The target is a cytosolic protein from Bacillales, or possibly one domain of it: MKTIYDVQQLLKRYGTFVYTGNRLGDLELMDMELTELYKWDFINGEDYTMAKLLLRSEISKVEKEKRGNV

The starting design is an 85-residue minibinder: SALALIRFRIRVAESMKRLGFSKRTMKEFYAASGQSASRGVREAAALVRSSPRRARRQLAEDVAEAARSLLGEDLLREYERALLQ

The site combines helix and loop residues of the target, including the aromatic Tyr14, Trp40 and Phe42, the nonpolar Leu29, Met32 and Leu37, and the acidic Glu33 and Glu36. The binder meets it with its first two helices. All structures and outcomes here are model predictions, and experiments might show something different. Each variant is made from the reference, meaning the best design so far, and is compared with it.

Is the predicted effect of mutating binder Arg9 to Leu enhancing, neutral or detrimental? Strongly detrimental, so the starting design remains the reference. Arg9, in the first helix, hydrogen-bonds to the backbone of target Tyr14 and forms a salt bridge with target Glu33. Leucine can do neither, which probably explains why the variant cannot be placed reliably on the target.

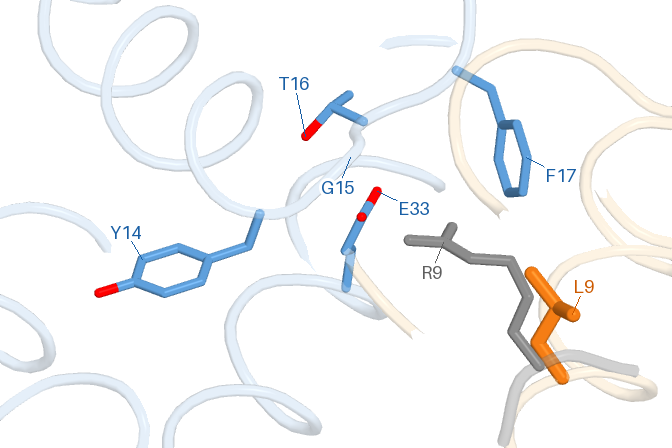
Binder Arg9 to Leu, with the old side chain in gray, the new one in orange and target Tyr14, Gly15, Thr16, Phe17 and Glu33 in blue. Here and below, any dashes link polar atoms that lie close in one sampled model; a bond that most other predictions lack is treated as absent in the text.

How does Ile6 to Phe alter the way the binder recognises the target? Predicted recognition improves, and this variant becomes the reference. In the first helix, Ile6 rests against target Glu33, whereas phenylalanine also reaches target Met32 and Glu36. Binder Leu3 loses its contact with Met32, but the broad ring seems to compensate by covering the methionine and the carbon stems of the glutamates.

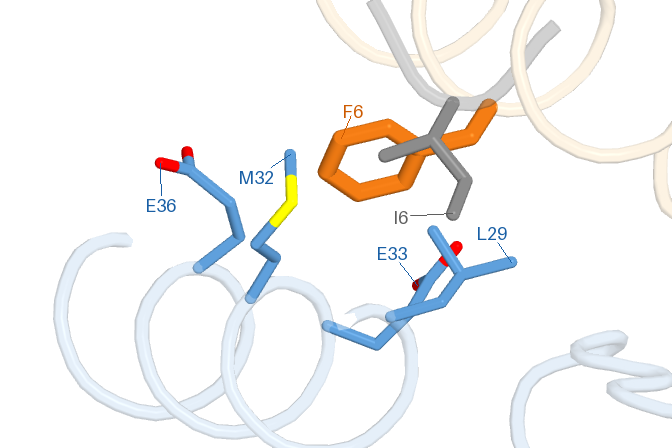
Binder Ile6 to Phe beside target Leu29, Met32, Glu33 and Glu36.

Suppose the binder carried Glu14 to Trp. Would it bind more poorly? Yes, far more poorly by prediction, and Glu14 stays. Both side chains lie against target Trp40 from the first helix, so the contacts do not explain the drop. Placing one aromatic ring beside another is no guarantee of a gain.

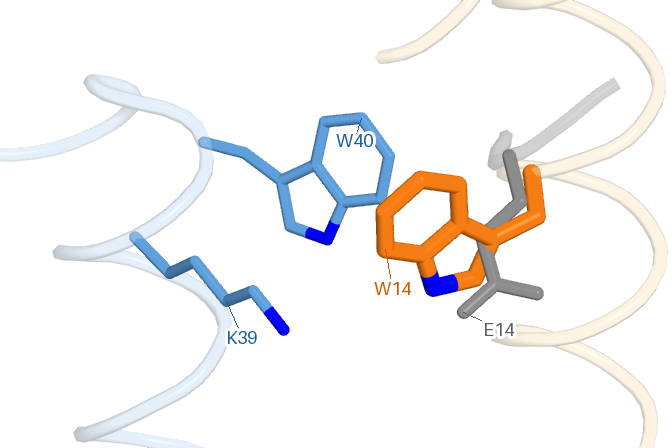
Binder Glu14 to Trp near target Lys39 and Trp40.

Imagine a binder that differs from the reference only by Arg9 to Ser. How would its affinity compare? Its predicted affinity is much lower. In this reference, Arg9 hydrogen-bonds to the backbone of target Tyr14. Serine is polar but probably too short to span that gap, and no dependable bound arrangement emerges.

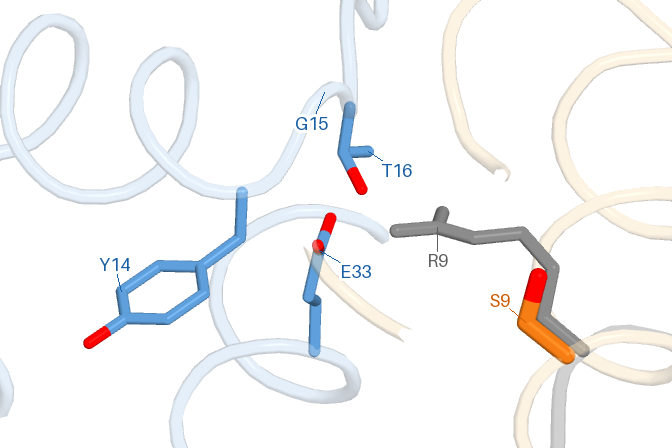
Binder Arg9 to Ser with target Tyr14, Gly15, Thr16 and Glu33.

How would you classify binder Gly34 to Ile: enhancing, neutral or detrimental? Highly detrimental to predicted affinity. Gly34 sits in a loop and only grazes target Gly15, and with isoleucine there the binder's placement becomes uncertain. A branched side chain may crowd the target backbone or restrict a loop shape that glycine allows.

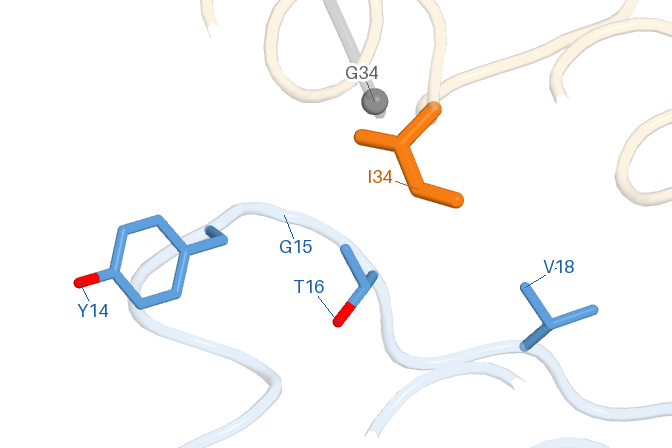
Binder Gly34 to Ile near target Tyr14, Gly15, Thr16 and Val18.

What does Ala31 to His do to the binder's recognition of the target? Recognition is predicted to worsen. Ala31, in the second helix, sits against target Tyr14. Histidine keeps that contact and adds a hydrogen bond to the backbone of target Arg13, so contacts alone do not account for the result. Fitting a larger, polar ring here may cost more than the bond returns.

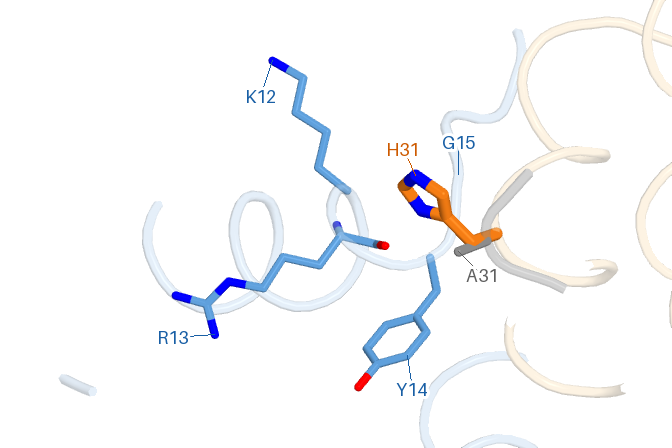
Binder Ala31 to His alongside target Lys12, Arg13, Tyr14 and Gly15.

If Met26 to Lys were present, would the binder hold the target less well? Yes, weaker binding is expected. From the second helix, Met26 touches target Trp40 and Phe42, while lysine keeps only Trp40. Binder Lys23 gains a hydrogen bond to the backbone of target Asp41, but this apparently cannot offset swapping a nonpolar side chain for a charged one beside aromatic rings.

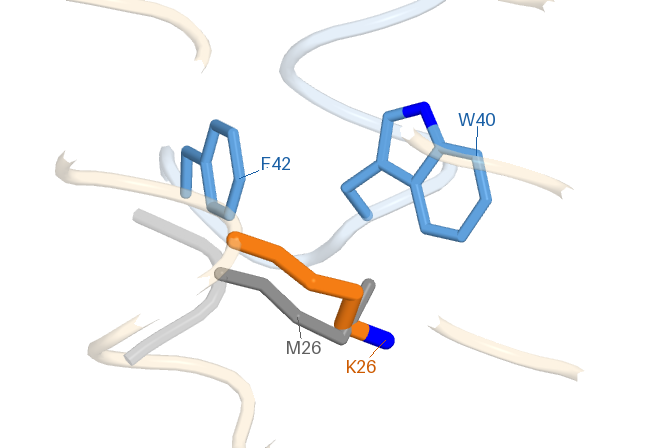
Binder Met26 to Lys with target Trp40 and Phe42.

How would affinity compare with the reference if the only mutation were binder Lys17 to Val? Computed affinity is far lower. Lys17, in the first helix, lies along target Trp40, and the valine variant has no well-defined position on the target. Valine may be too short to reach the ring, and its branching close to the backbone is generally unfavorable in a helix.

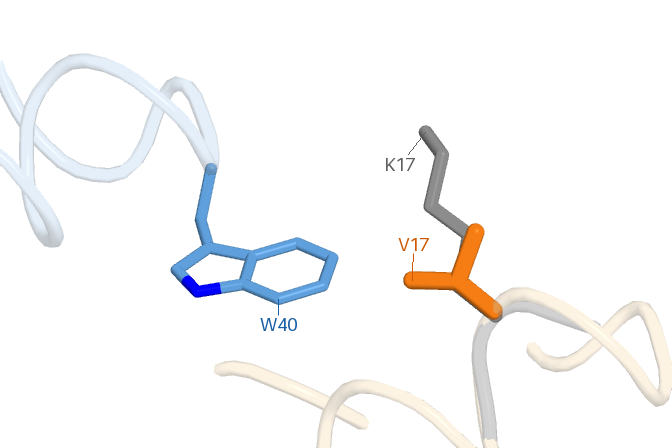
Binder Lys17 to Val near target Trp40, with the variant laid onto the earlier design's pose.

Does binder Gly34 to Thr enhance affinity, leave it alone or harm it? It harms predicted affinity. Threonine turns the loop's faint contact with target Gly15 into a closer one and hydrogen-bonds to the backbone of target Thr16. Elsewhere, binder Lys23 and Met26 lose contact with target Phe42, and binder Tyr30 loses its hydrogen bond to target Glu33. As with isoleucine, a side chain here seems to disturb the wider fit.

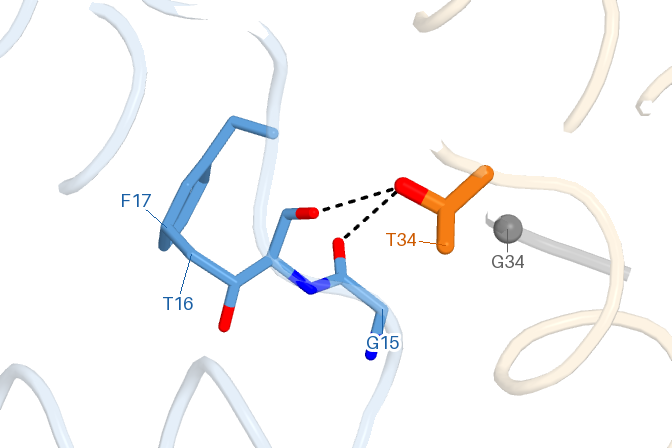
Binder Gly34 to Thr beside target Gly15, Thr16 and Phe17.

How does recognition of the target change with binder Arg9 to Met? It worsens sharply in the prediction, leaving no trustworthy picture of the complex. Methionine is long and flexible, but it cannot donate arginine's hydrogen bond to the backbone of target Tyr14. Length alone appears to be insufficient.

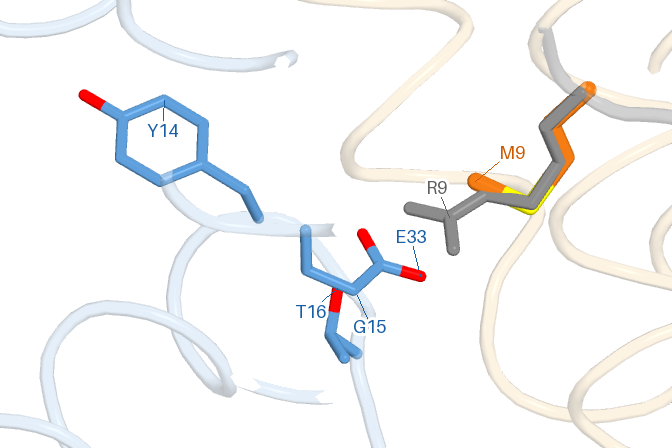
Binder Arg9 to Met, overlaid on the earlier design's pose, with target Tyr14, Gly15, Thr16 and Glu33.

Suppose the binder had Lys17 to His. Would it become a poorer binder? No, it is predicted to be a better one, and His17 joins Phe6 in the reference. Both lysine and histidine contact target Trp40, so the gain involves no new partner. A flat ring may fit against tryptophan better than a flexible chain does, while offering reach that valine lacks.

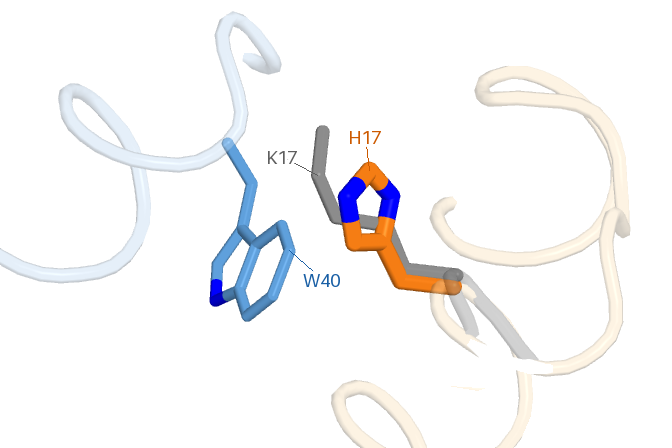
Binder Lys17 to His next to target Trp40.

Picture the reference with just binder Gln35 changed to Tyr. Where would its affinity stand? Lower than that of the reference, as modelled. Either residue at this loop position leans on target Phe17, so the ring finds no additional partner. Meanwhile binder Tyr30 loses contact with target Tyr14, which may account for the decline.

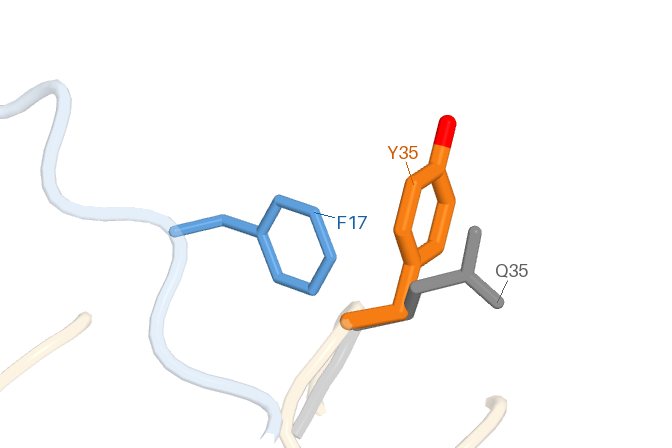
Binder Gln35 to Tyr next to target Phe17.

Is binder Arg9 to Lys enhancing, neutral or detrimental for affinity? The predicted effect is detrimental. In the current reference, Arg9 has both its hydrogen bond to the backbone of target Tyr14 and its salt bridge with target Glu33. Lysine keeps the charge but merely brushes target Gly15, Thr16 and Glu33. Elsewhere, binder Ala2 meets target Val18, binder Tyr30 meets Glu33, and binder Lys27 hydrogen-bonds to the backbone of target Phe42. These additions apparently cannot replace arginine's longer reach and forked hydrogen-bonding tip.

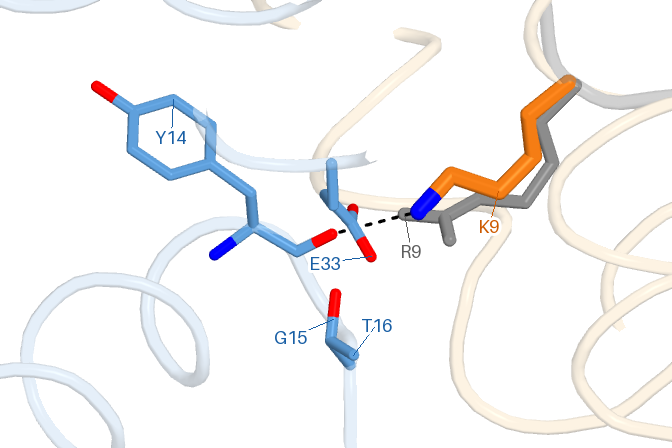
Binder Arg9 to Lys among target Tyr14, Gly15, Thr16 and Glu33.

How does Ala13 to Leu affect the binder's recognition of the target? Modelled recognition improves, and Leu13 is carried forward with Phe6 and His17. From the first helix, alanine scarcely reaches target Trp40, whereas leucine nestles against both Trp40 and target Phe42. The larger nonpolar side chain probably fills space left open beside these rings.

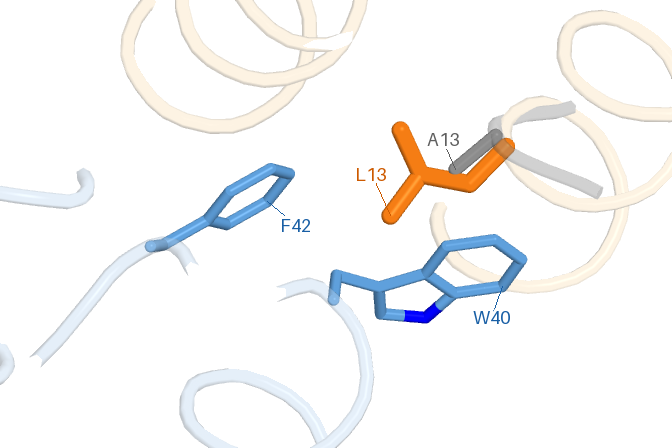
Binder Ala13 to Leu with target Trp40 and Phe42.

With Tyr30 to Arg in the binder, would binding be weaker? Yes, it is predicted to be much weaker. Tyr30, in the second helix, fits against target Tyr14, Leu37 and Phe42, while the arginine variant cannot be positioned with any certainty. This largely nonpolar patch likely suits an aromatic ring far better than a charged group.

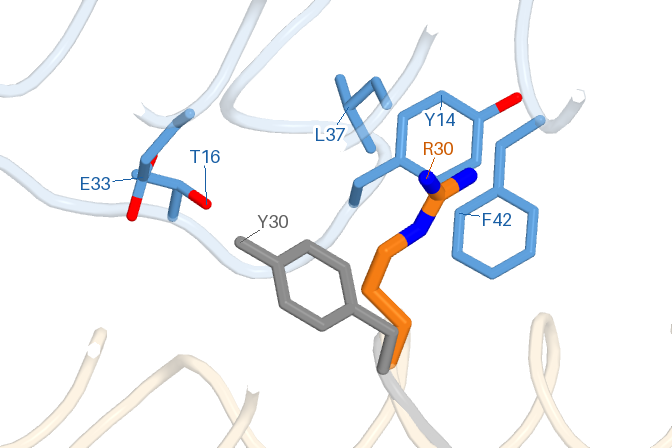
Binder Tyr30 to Arg, superimposed on the earlier design's pose, with target Tyr14, Thr16, Glu33, Leu37 and Phe42.

Imagine that binder Leu13 to Met is the sole difference from the reference. How would the two compare? Their predicted affinities are comparable, and the reference keeps Leu13. Methionine also contacts target Trp40 and Phe42, although binder Met26 loses its contact with Phe42. Position 13 seems to accept either medium-sized nonpolar side chain.

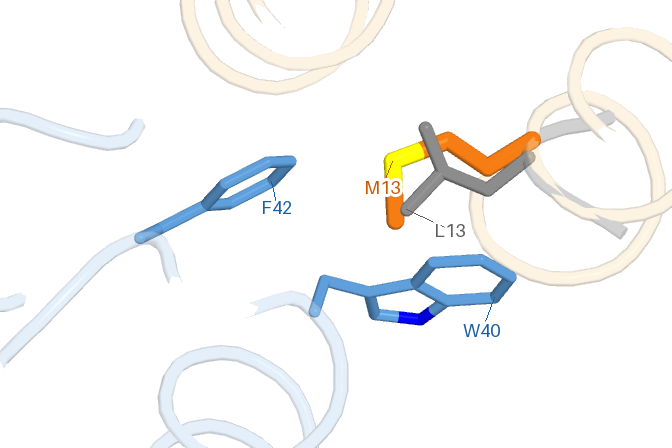
Binder Leu13 to Met beside target Trp40 and Phe42.

In a binder that now holds Phe6, Leu13 and His17, is Arg9 to Ser enhancing, neutral or detrimental? Strongly detrimental to computed affinity. Here Arg9 hydrogen-bonds to target Thr16 and the backbone of target Tyr14, and pairs with target Glu33. Serine makes no lasting contact with the target, and binder Met26 comes away from target Phe42. Better packing elsewhere does not appear to make the arginine dispensable.

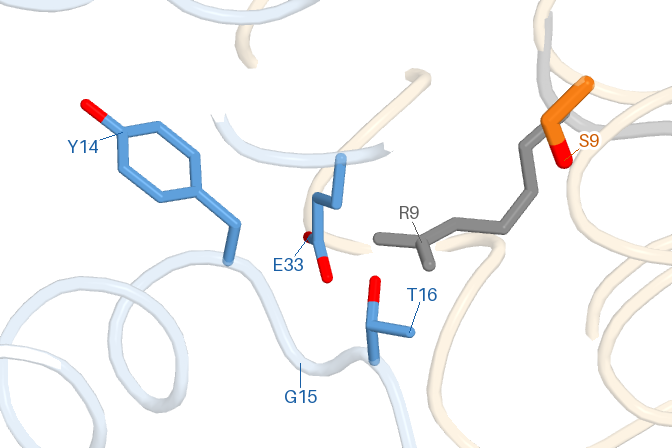
Binder Arg9 to Ser near target Tyr14, Gly15, Thr16 and Glu33.

How does Phe6 to Asn change the way the binder recognises the target? Predicted recognition worsens greatly, so Phe6 stays. Its ring spans target Leu29, Met32, Glu33 and Glu36, whereas asparagine only skims Glu33. Binder Tyr30 also loses contact with target Tyr14. The order of phenylalanine, then isoleucine, then asparagine suggests that this position rewards nonpolar surface.

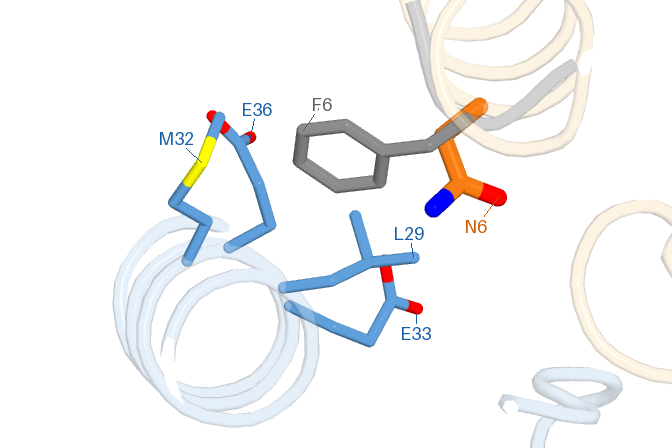
Binder Phe6 to Asn with target Leu29, Met32, Glu33 and Glu36.

The best design overall combines Ile6 to Phe, Ala13 to Leu and Lys17 to His. It has a confidently modelled interface and ranks far above the start in the predictions: SALALFRFRIRVLESMHRLGFSKRTMKEFYAASGQSASRGVREAAALVRSSPRRARRQLAEDVAEAARSLLGEDLLREYERALLQ

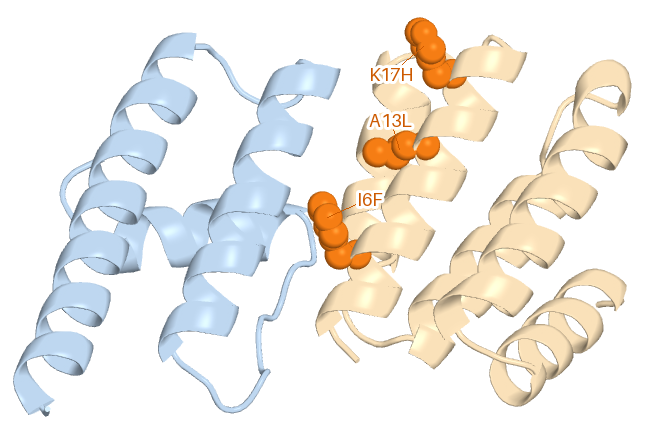
The whole final complex, with the target in pale blue, the binder in pale orange and the side chains that differ from the start as orange spheres.

Against this target, the predictions favor a polar anchor with nonpolar packing around it. The anchor is binder Arg9, which engages target Thr16, Glu33 and the Tyr14 backbone; leucine, serine, methionine and even lysine fall short. Binder position 6 does best with a broad aromatic ring over the target helix from Leu29 to Glu36. Around target Trp40 and Phe42, the favored binder residues are leucine or methionine at 13, histidine at 17 and methionine at 26, while binder Tyr30 covers target Tyr14, Leu37 and Phe42.

On the binder, the predictions argue against positive charges at 26 and 30, valine at 17, and bulkier rings in place of Glu14, Ala31 or Gln35. They also favor glycine over branched residues at 34. A new hydrogen bond is not enough to improve a design here, so judge each mutation by its effect on the whole interface.